A phenylalanine on a helix of the target, a plasmid stabilization protein from Gammaproteobacteria, sits at the center of this antibody Fv's site. All structures and outcomes here come from computation, with nothing measured experimentally.

Target: MSKVEVTQVAVQSLTMLSRYMAEFISPADALKVVSQLLNLSQQRLSDNPLQFPLCHELERLGVMDYRQITVDKYKILYRYDPSLDTAFITAFMRQKQSAQQLLIDYTLLSR

Starting Fv: VH: QVQLVQSGAEVKKPGSSVKVSCKASGGTLSNLVISWVRQAPGQGLEWMGGIMVIFDVTNYAQKFQGRVTITADESTSTAYMELSSLRSEDTAVYYCARLLLYARAMDFWGQGTLVTVSS VL: DIQMTQSPSSLSASVGDRVTITCRASQSIDIGLNWYQQKPGKAPKLLIYAASILASGVPSRFSGSGSGTDFTLTISSLQPEDFATYYCQQYGDYSLTFGQGTKVEIK

A model of the two together, with the target as the first chain:
């Protein structure tokens, strides 16, 4: 079982999704949605951190460090460090949200 | 500006289901919150629920929980409301409307769909 | 759910009259109240949101006031096109509910 860590940016981006949903559904229901997404991503990455493809958007830019999970309308960005046998969940976003723009906004990728 | 165009009138038997469509034109469905409101003949307005399309999250009025299903198909720019186990008291005009989240107000409405439930 | 009670259920008035419709919430909804106008065979039209803000294109003879549990829609000088049914709608909860409606009829 591989180790899974949730980065500060992942927590921040997940919080942003929850706040946006809470404009329409209750904060408690929004928390349930994002908690299920977090739990699912941790379980799948613990089982096999290499089962998911490289992020196509970033791959086209020559950035090969990130892989993505697609779940319903959501996209989870992560990287895997084989020396630590650890997946680092980097961000949670809407499926059609730009991974490049998110990484730039959190200063994780140069413009 | 977005326009909401609903499917035509339907006549249904008790115990059956109805699925009303609401097609968005002049914009994209993805950016919308679609709300469903019904009105029985000579009666007031009754909110049934809605969908925040971008996240595919739904919110249902307690009265309709378990009988109503609201969905959206972004590829056809169409939202749907399905009501099951129909009764004669479900005879109504069903409206879809854009819900403005900052006001939680329905500022733009479809033309309405008459659903008649009779034996 | 928060219940909304409108009064009166109907009224008769003449062109030029000042008309007042009230709406009471079963618990405080701060300013989370909207008003709609509906004419027979038509979809409702948003008049006022956040208790007092006129929607785009709504004539200034319409005004809204109130906060907490008690809200008022006022038409300062009734016009022929204002004969309709009026509904309040709350959003102080994650469920939307309407009042029963107030029918304004020609005297």
């Amino acid at each position: 079982m591989s180790k899974v860590e949730v980065t500060q940016v992942a927590v921040q981006s997940l919080t942003m999704l929850s706040r946006y949903m809470a404009e329409f559904i209750s904060p408690a229901d929004a928390l349930k949605v994002v908690s299920q997404l977090l739990n699912l991503s941790q379980q799948r990455l613990s089982d096999n951190p290499l089962q998911f493809p490289l992020c196509h958007e970033l791959e086209r830019l020559g950035v090969m460090d990130y892989r993505q999970i697609t779940v319903d309308k959501y996209k989870i960005l992560y990287r895997y460090d084989p020396s630590l046998d650890t997946a680092f969940i980097t961000a949670f976003m809407r499926q059609k949200q730009s991974a490049q723009q998110l990484l730039i906004d959190y200063t994780l990728l140069s413009r | 500006q977005v326009q909401l165009v609903q499917s035509g009138a339907e006549v249904k038997k008790p115990g059956s289901s109805v699925k009303v469509s609401c097609k968005a034109s002049g914009g994209t469905l993805s950016n919308l919150v679609i709300s469903w409101v019904r009105q029985a003949p000579g009666q007031g307005l009754e909110w049934m629920g809605g969908i925040m399309v971008i996240f595919d999250v739904t919110n249902y009025a307690q009265k309709f929980q378990g009988r109503v299903t609201i969905t959206a198909d972004e590829s056809t720019s169409t939202a749907y409301m399905e009501l099951s186990s129909l009764r004669s008291e479900d005879t109504a005009v069903y409206y879809c409307a854009r819900l403005l989240l900052y006001a939680r107000a329905m500022d733009f409405w479809g033309q309405g769909t008459l659903v008649t439930v009779s034996s | 759910d928060i219940q909304m009670t409108q009064s009166p259920s109907s009224l008769s008035a003449s062109v030029g009259d000042r008309v007042t419709i009230t709406c009471r919430a079963s618990q405080s909804i701060d300013i989370g109240l909207n008003w709609y106008q509906q004419k027979p065979g038509k979809a409702p039209k948003l008049l006022i949101y956040a208790a007092s803000i006129l929607a785009s294109g709504v004539p200034s003879r319409f005004s809204g006031s109130g906060s907490g549990t008690d809200f008022t829609l006022t038409i300062s000088s009734l016009q022929p096109e204002d004969f309709a049914t009026y509904y309040c709608q709350q959003y102080g909860d994650y469920s939307l509910t309407f009042g029963q409606g107030t029918k304004v009829e020609i005297k």

That phenylalanine is target F24. Numbering is sequential along each chain, without an antibody scheme.

## Design 1

Heavy-chain M52L+F55I+D56W edits CDR-H2. M52 packs against target Y20 and F24, F55 against L17, Y20, M21, Y74 and R94, and D56 against K73. Predicted association is disfavored relative to the parent sequence. No reliable pose emerges; branched replacements may fit this broad patch poorly.

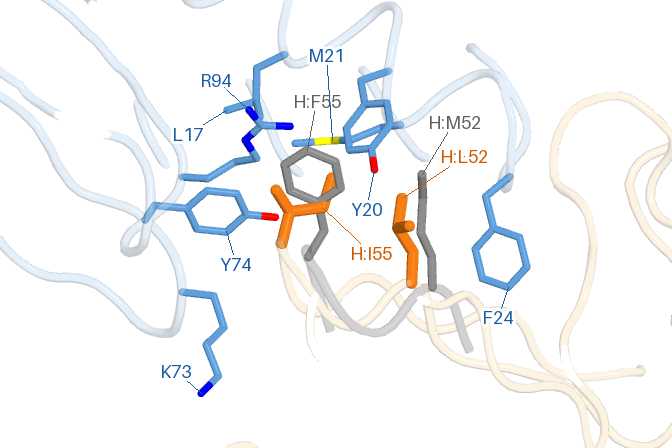
Heavy-chain F55I+M52L near target Y20, F24 and Y74, with old side chains gray, new ones orange and target residues blue. These views use one predicted model apiece and draw its polar contacts as dashes; the description keeps to bonds found in a majority of the models.

## Design 2

Heavy-chain G50L+M52W+F55I changes M52 and F55 again, plus a glycine grazing target F24. These edits should weaken binding. The pose is uncertain, though crowding near F24 is plausible.

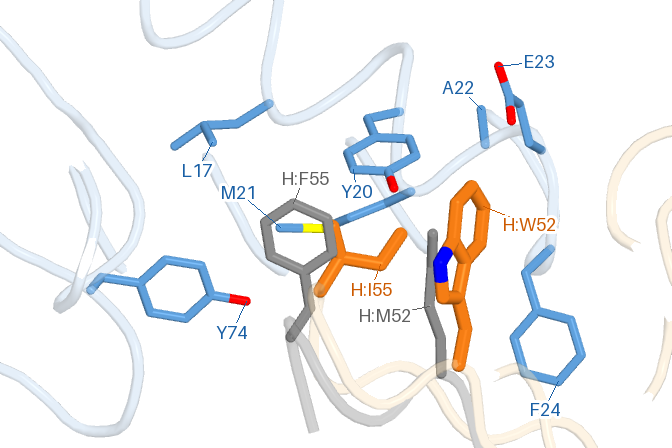
Heavy-chain F55I+M52W overlaid on the parent pose, near target Y20, M21 and F24.

## Design 3

Heavy-chain M52L+N59V comes with light-chain Y94H. N59 hydrogen-bonds to the target F24 backbone, while Y94 covers F24 through P27. The combination is predicted to disfavor binding. There is no dependable pose, but valine's side chain cannot supply that hydrogen bond.

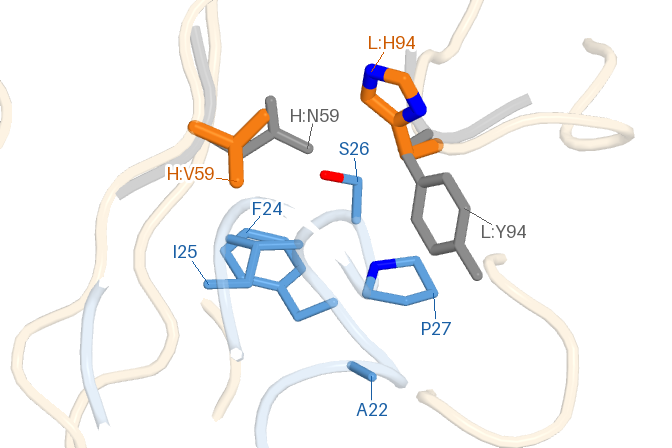
Light-chain Y94H and heavy-chain N59V overlaid on the parent pose, near target F24 through P27.

## Design 4

Heavy-chain S30D+I54V changes a CDR-H1 serine with no steady contact and an isoleucine against target Y20 and R94. Predicted association is favored, making this the parent sequence. D30 forms a salt bridge with target K96 and V54 keeps both contacts, although heavy-chain F55 loses a backbone hydrogen bond to target Y74. The added charge pairing may explain the gain.

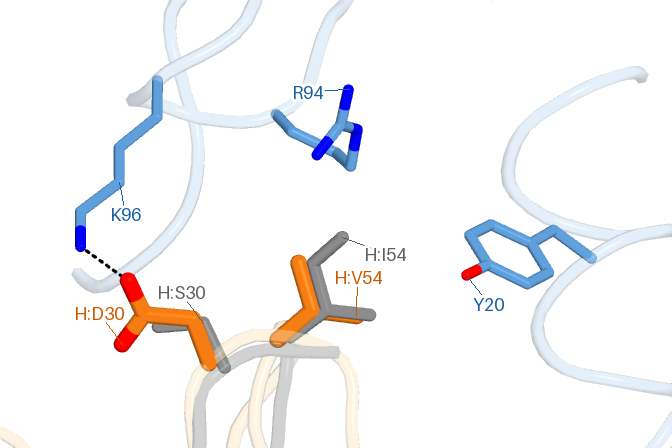
Heavy-chain I54V+S30D with target Y20, R94 and K96.

## Design 5

Heavy-chain V54I+F55Y enlarges both residues facing target Y20 and R94. Binding should be weaker. I54 loses Y20, and Y55 trades packing on target Y74 for a backbone hydrogen bond to it. Snug packing may matter more here than that bond.

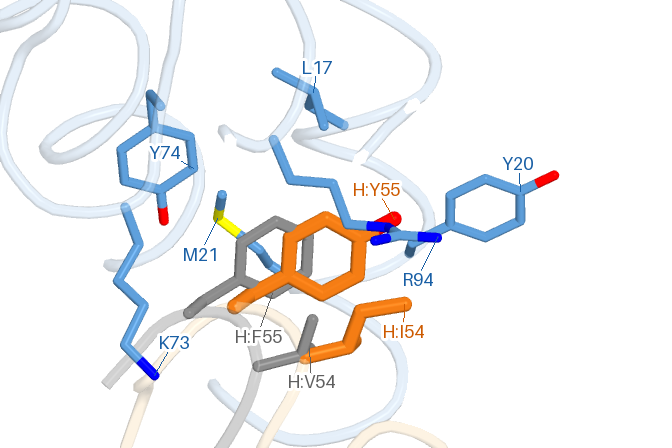
Heavy-chain F55Y+V54I with target Y20, Y74 and R94.

## Design 6

In heavy-chain L29F+V57I+L100M, neither leucine has a steady contact, and V57 only brushes target F24 and Y74. The edits strongly favor predicted binding and join the parent sequence. I57 packs against target M21, I25 and V33, while F29 and M100 still lack steady contacts. Better filling of this hydrophobic patch is the likeliest reason, though V57I is not tested alone.

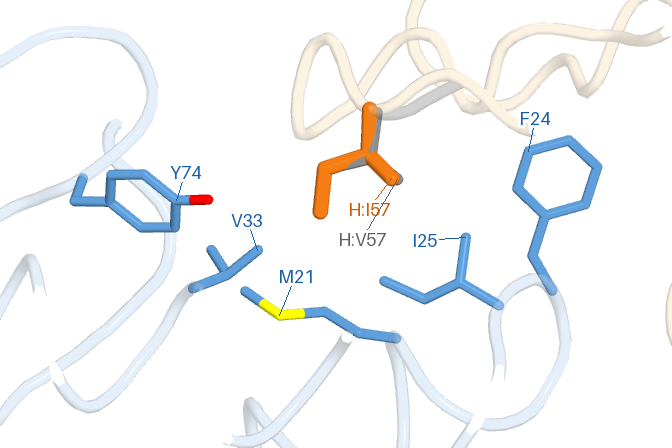
Heavy-chain V57I with target M21, I25 and V33.

## Design 7

Heavy-chain G50R+I51D+L99I changes two residues skimming target F24 and a CDR-H3 leucine packed against it. Predicted association is strongly disfavored. No trustworthy pose results, and charges probably suit the ring's nonpolar surroundings poorly.

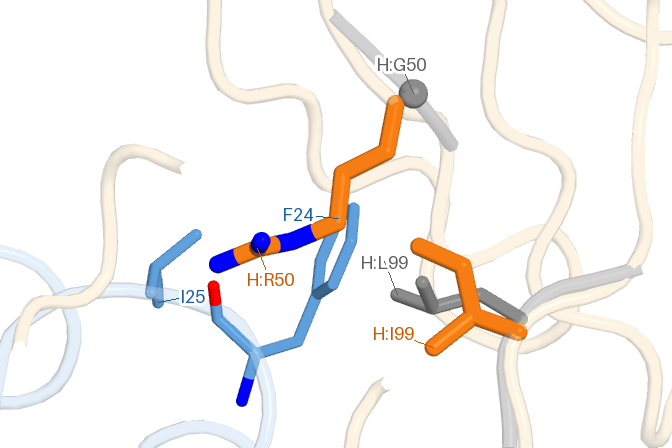
Heavy-chain G50R+L99I overlaid on the parent pose, near target F24 and I25.

## Design 8

Heavy-chain G50S+I51F+V54T revisits those two light contacts with target F24, plus the valine on Y20 and R94. Binding should be much weaker. S50 reaches F24, but heavy-chain L99 loses its packing there and N59 its hydrogen bond, while T54 loses target R94. New salt bridges elsewhere apparently cannot compensate.

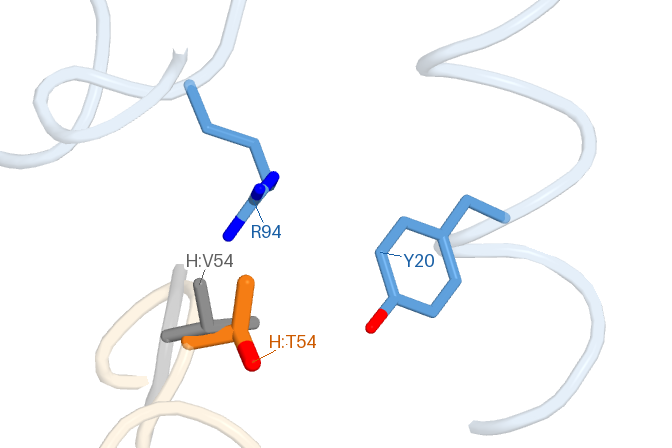
Heavy-chain V54T with target Y20 and R94.

## Design 9

Heavy-chain I57T+T58Y replaces the isoleucine on target M21, I25 and V33 and a neighbor grazing F24 and I25. The pair strongly disfavors predicted binding. T57 keeps only I25 and Y58 remains peripheral, suggesting that position 57 needs nonpolar bulk.

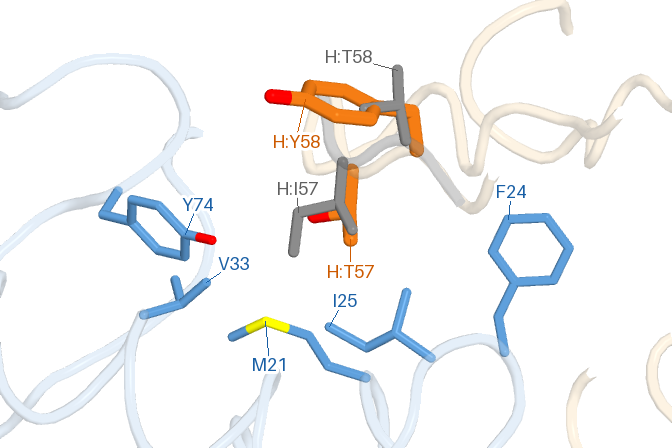
Heavy-chain I57T+T58Y with target M21, I25 and V33.

## Design 10

Heavy-chain V33E+R104Y comes with light-chain Y94E. The valine packs on target F24, R104 hydrogen-bonds to the E23 backbone, and Y94 covers F24 through P27 while bonding to the A22 backbone. Predicted association falls far below the parent sequence. No pose is reliable; two carboxylates replacing packing residues could be costly.

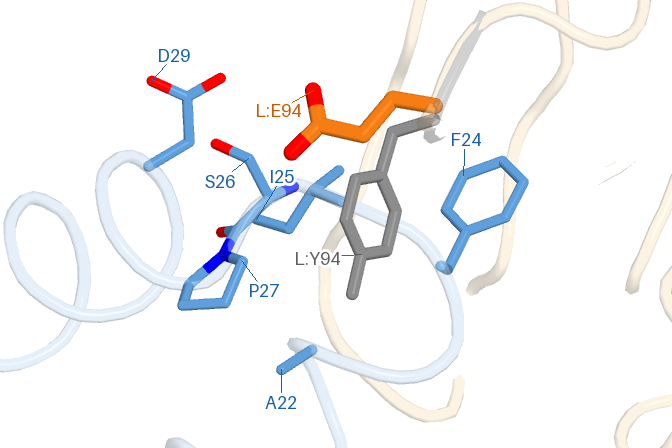
Light-chain Y94E overlaid on the parent pose, near target A22 and F24 through P27.

## Design 11

Heavy-chain L32M+V54I changes a leucine without steady contact and the valine on target Y20 and R94. These edits should loosen binding. I54 keeps both contacts and M32 gains none, but heavy-chain L99 loses target F24. Together with designs 4 and 5, this hints that valine suits position 54 better.

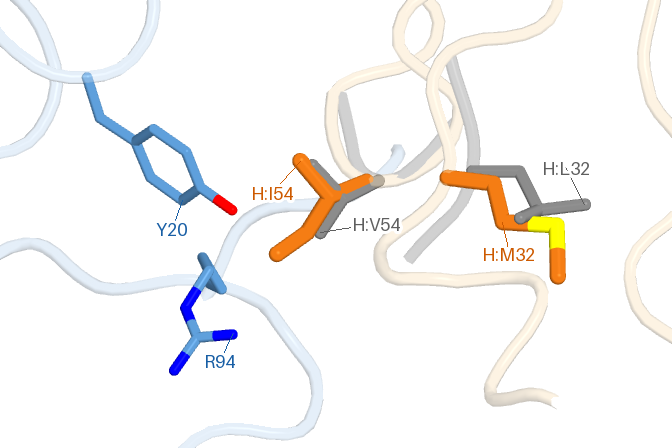
Heavy-chain V54I+L32M with target Y20 and R94 drawn.

## Design 12

Heavy-chain V53I+Y102G changes a valine brushing target K73 and a CDR-H3 tyrosine with no steady contact. The pair favors predicted binding and enters the parent sequence. Both positions stay peripheral, and heavy-chain L101 loses target F24, so the contacts do not explain the gain.

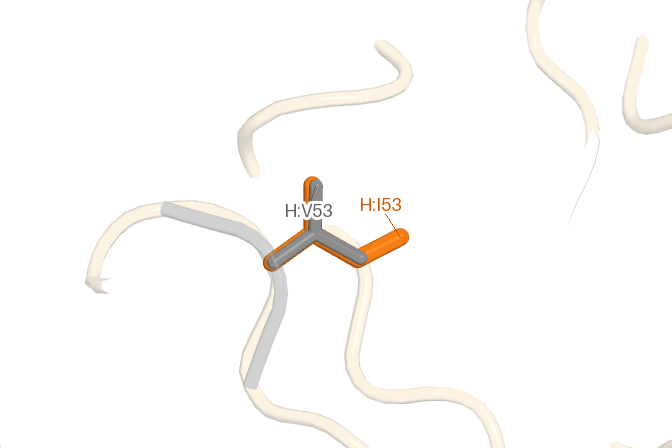
Heavy-chain V53I, with no target residue close enough to draw.

## Design 13

Heavy-chain F55L+R104Q replaces the ring spanning target L17, Y20, M21, Y74 and R94 and the arginine bonded to the E23 backbone. Predicted association is strongly disfavored. The pose is unresolved, but leucine may cover too little surface and glutamine may lack reach.

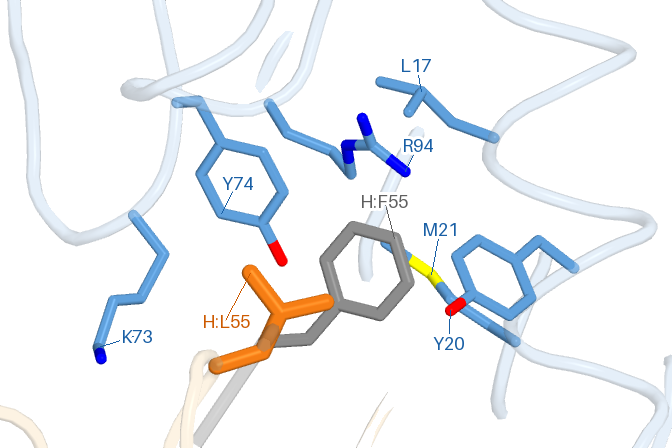
Heavy-chain F55L overlaid on the parent pose, near target L17, Y20, M21 and Y74.

## Design 14

Heavy-chain V54P+L99M changes the valine on target Y20 and R94 and the leucine on F24. Binding should weaken. M99 retains F24, but P54 only grazes its partners, perhaps because proline constrains the loop.

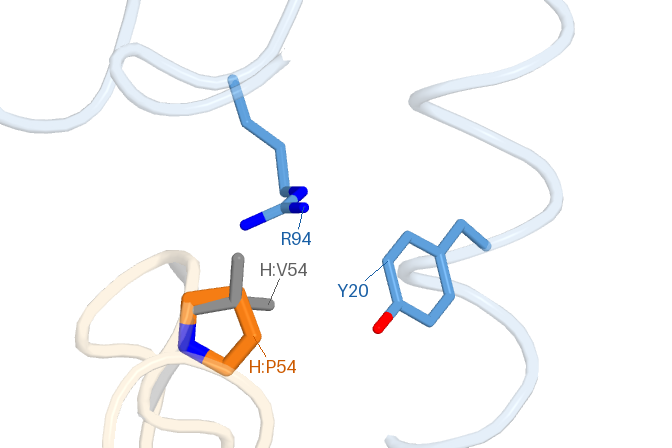
Heavy-chain V54P with target Y20 and R94.

## Design 15

Heavy-chain F55I and light-chain Y94V remove the rings on the target's Y20 patch and its I25 through P27 stretch, respectively. Together they strongly disfavor predicted binding. I55 loses target L17, V94 keeps only I25, and heavy-chain V54 loses both partners. New hydrogen bonds from heavy-chain N31 seem a poor substitute for that packing.

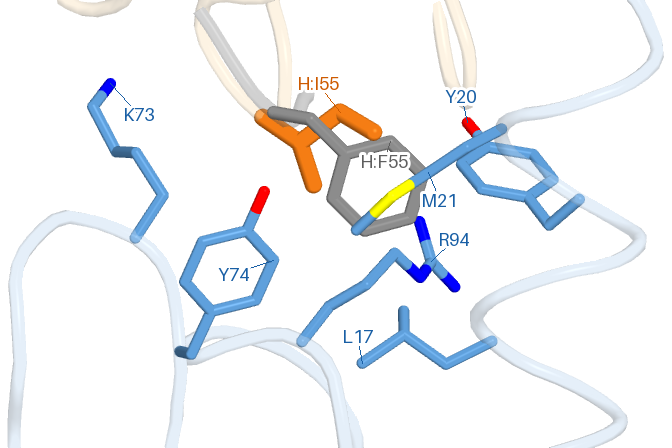
Heavy-chain F55I with target L17, Y20, M21, Y74 and R94.

## Design 16

Heavy-chain G50L+I57M+R104K changes the glycine beside target F24, the isoleucine on M21 and I25, and the arginine bonded to E23. Predicted association is far below the parent sequence. Yet L50 and K104 pack on F24, K104 keeps the hydrogen bond, and M57 adds target D29 and V33. Heavy-chain N59 loses its F24 packing, but the contacts hardly explain so large a drop.

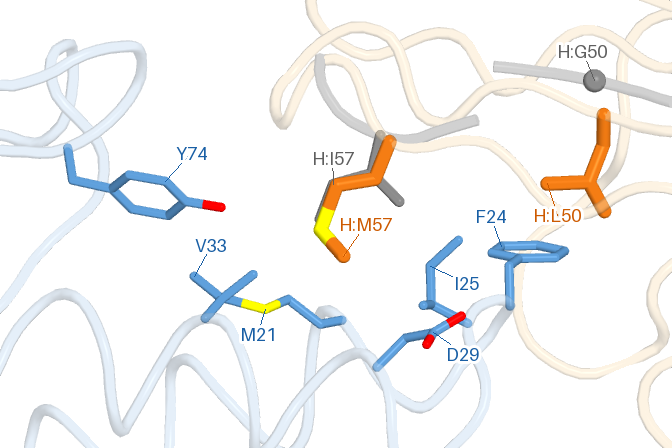
Heavy-chain I57M+G50L with target M21, F24, I25, D29 and V33.

## What the target wants

Design 12 is the best overall, predicted to bind far better than the start. It carries heavy-chain L29F+S30D+V53I+I54V+V57I+L100M+Y102G.

Final Fv: VH: QVQLVQSGAEVKKPGSSVKVSCKASGGTFDNLVISWVRQAPGQGLEWMGGIMIVFDITNYAQKFQGRVTITADESTSTAYMELSSLRSEDTAVYYCARLMLGARAMDFWGQGTLVTVSS VL: DIQMTQSPSSLSASVGDRVTITCRASQSIDIGLNWYQQKPGKAPKLLIYAASILASGVPSRFSGSGSGTDFTLTISSLQPEDFATYYCQQYGDYSLTFGQGTKVEIK

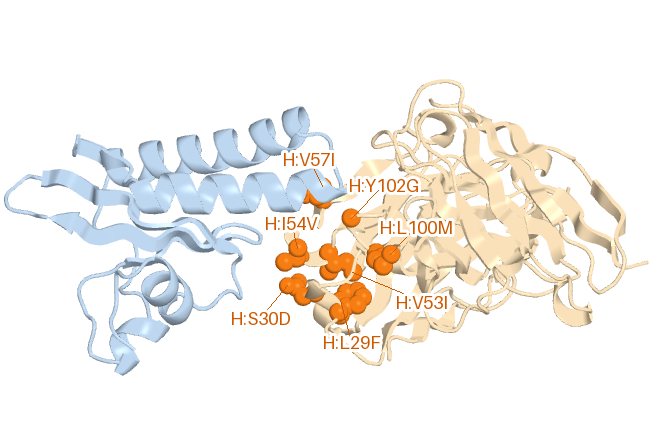
The final complex, with the target pale blue, the binder pale orange and changed side chains as orange spheres.

The predictions favor nonpolar packing around target F24 from heavy-chain V33, M52 and L99, with glycine kept at 50. On the neighboring target surface, they favor heavy-chain F55 across L17, Y20, M21, Y74 and R94, a compact V54 beside it, and I57 against M21 and I25. Light-chain Y94 supplies a broad ring over target I25 through P27.

At the rim, heavy-chain N59 and R104 hydrogen-bond to the target backbone at F24 and E23. Acidic side chains suit the basic edge, where heavy-chain D30 finally pairs with target K73, and framework E74 with K73 and K96.

The predictions argue against replacing heavy-chain F55 or light-chain Y94, putting charge or extra bulk beside target F24, and placing threonine at heavy-chain 54 or 57. Since every design combines edits, these preferences for individual positions remain inferences.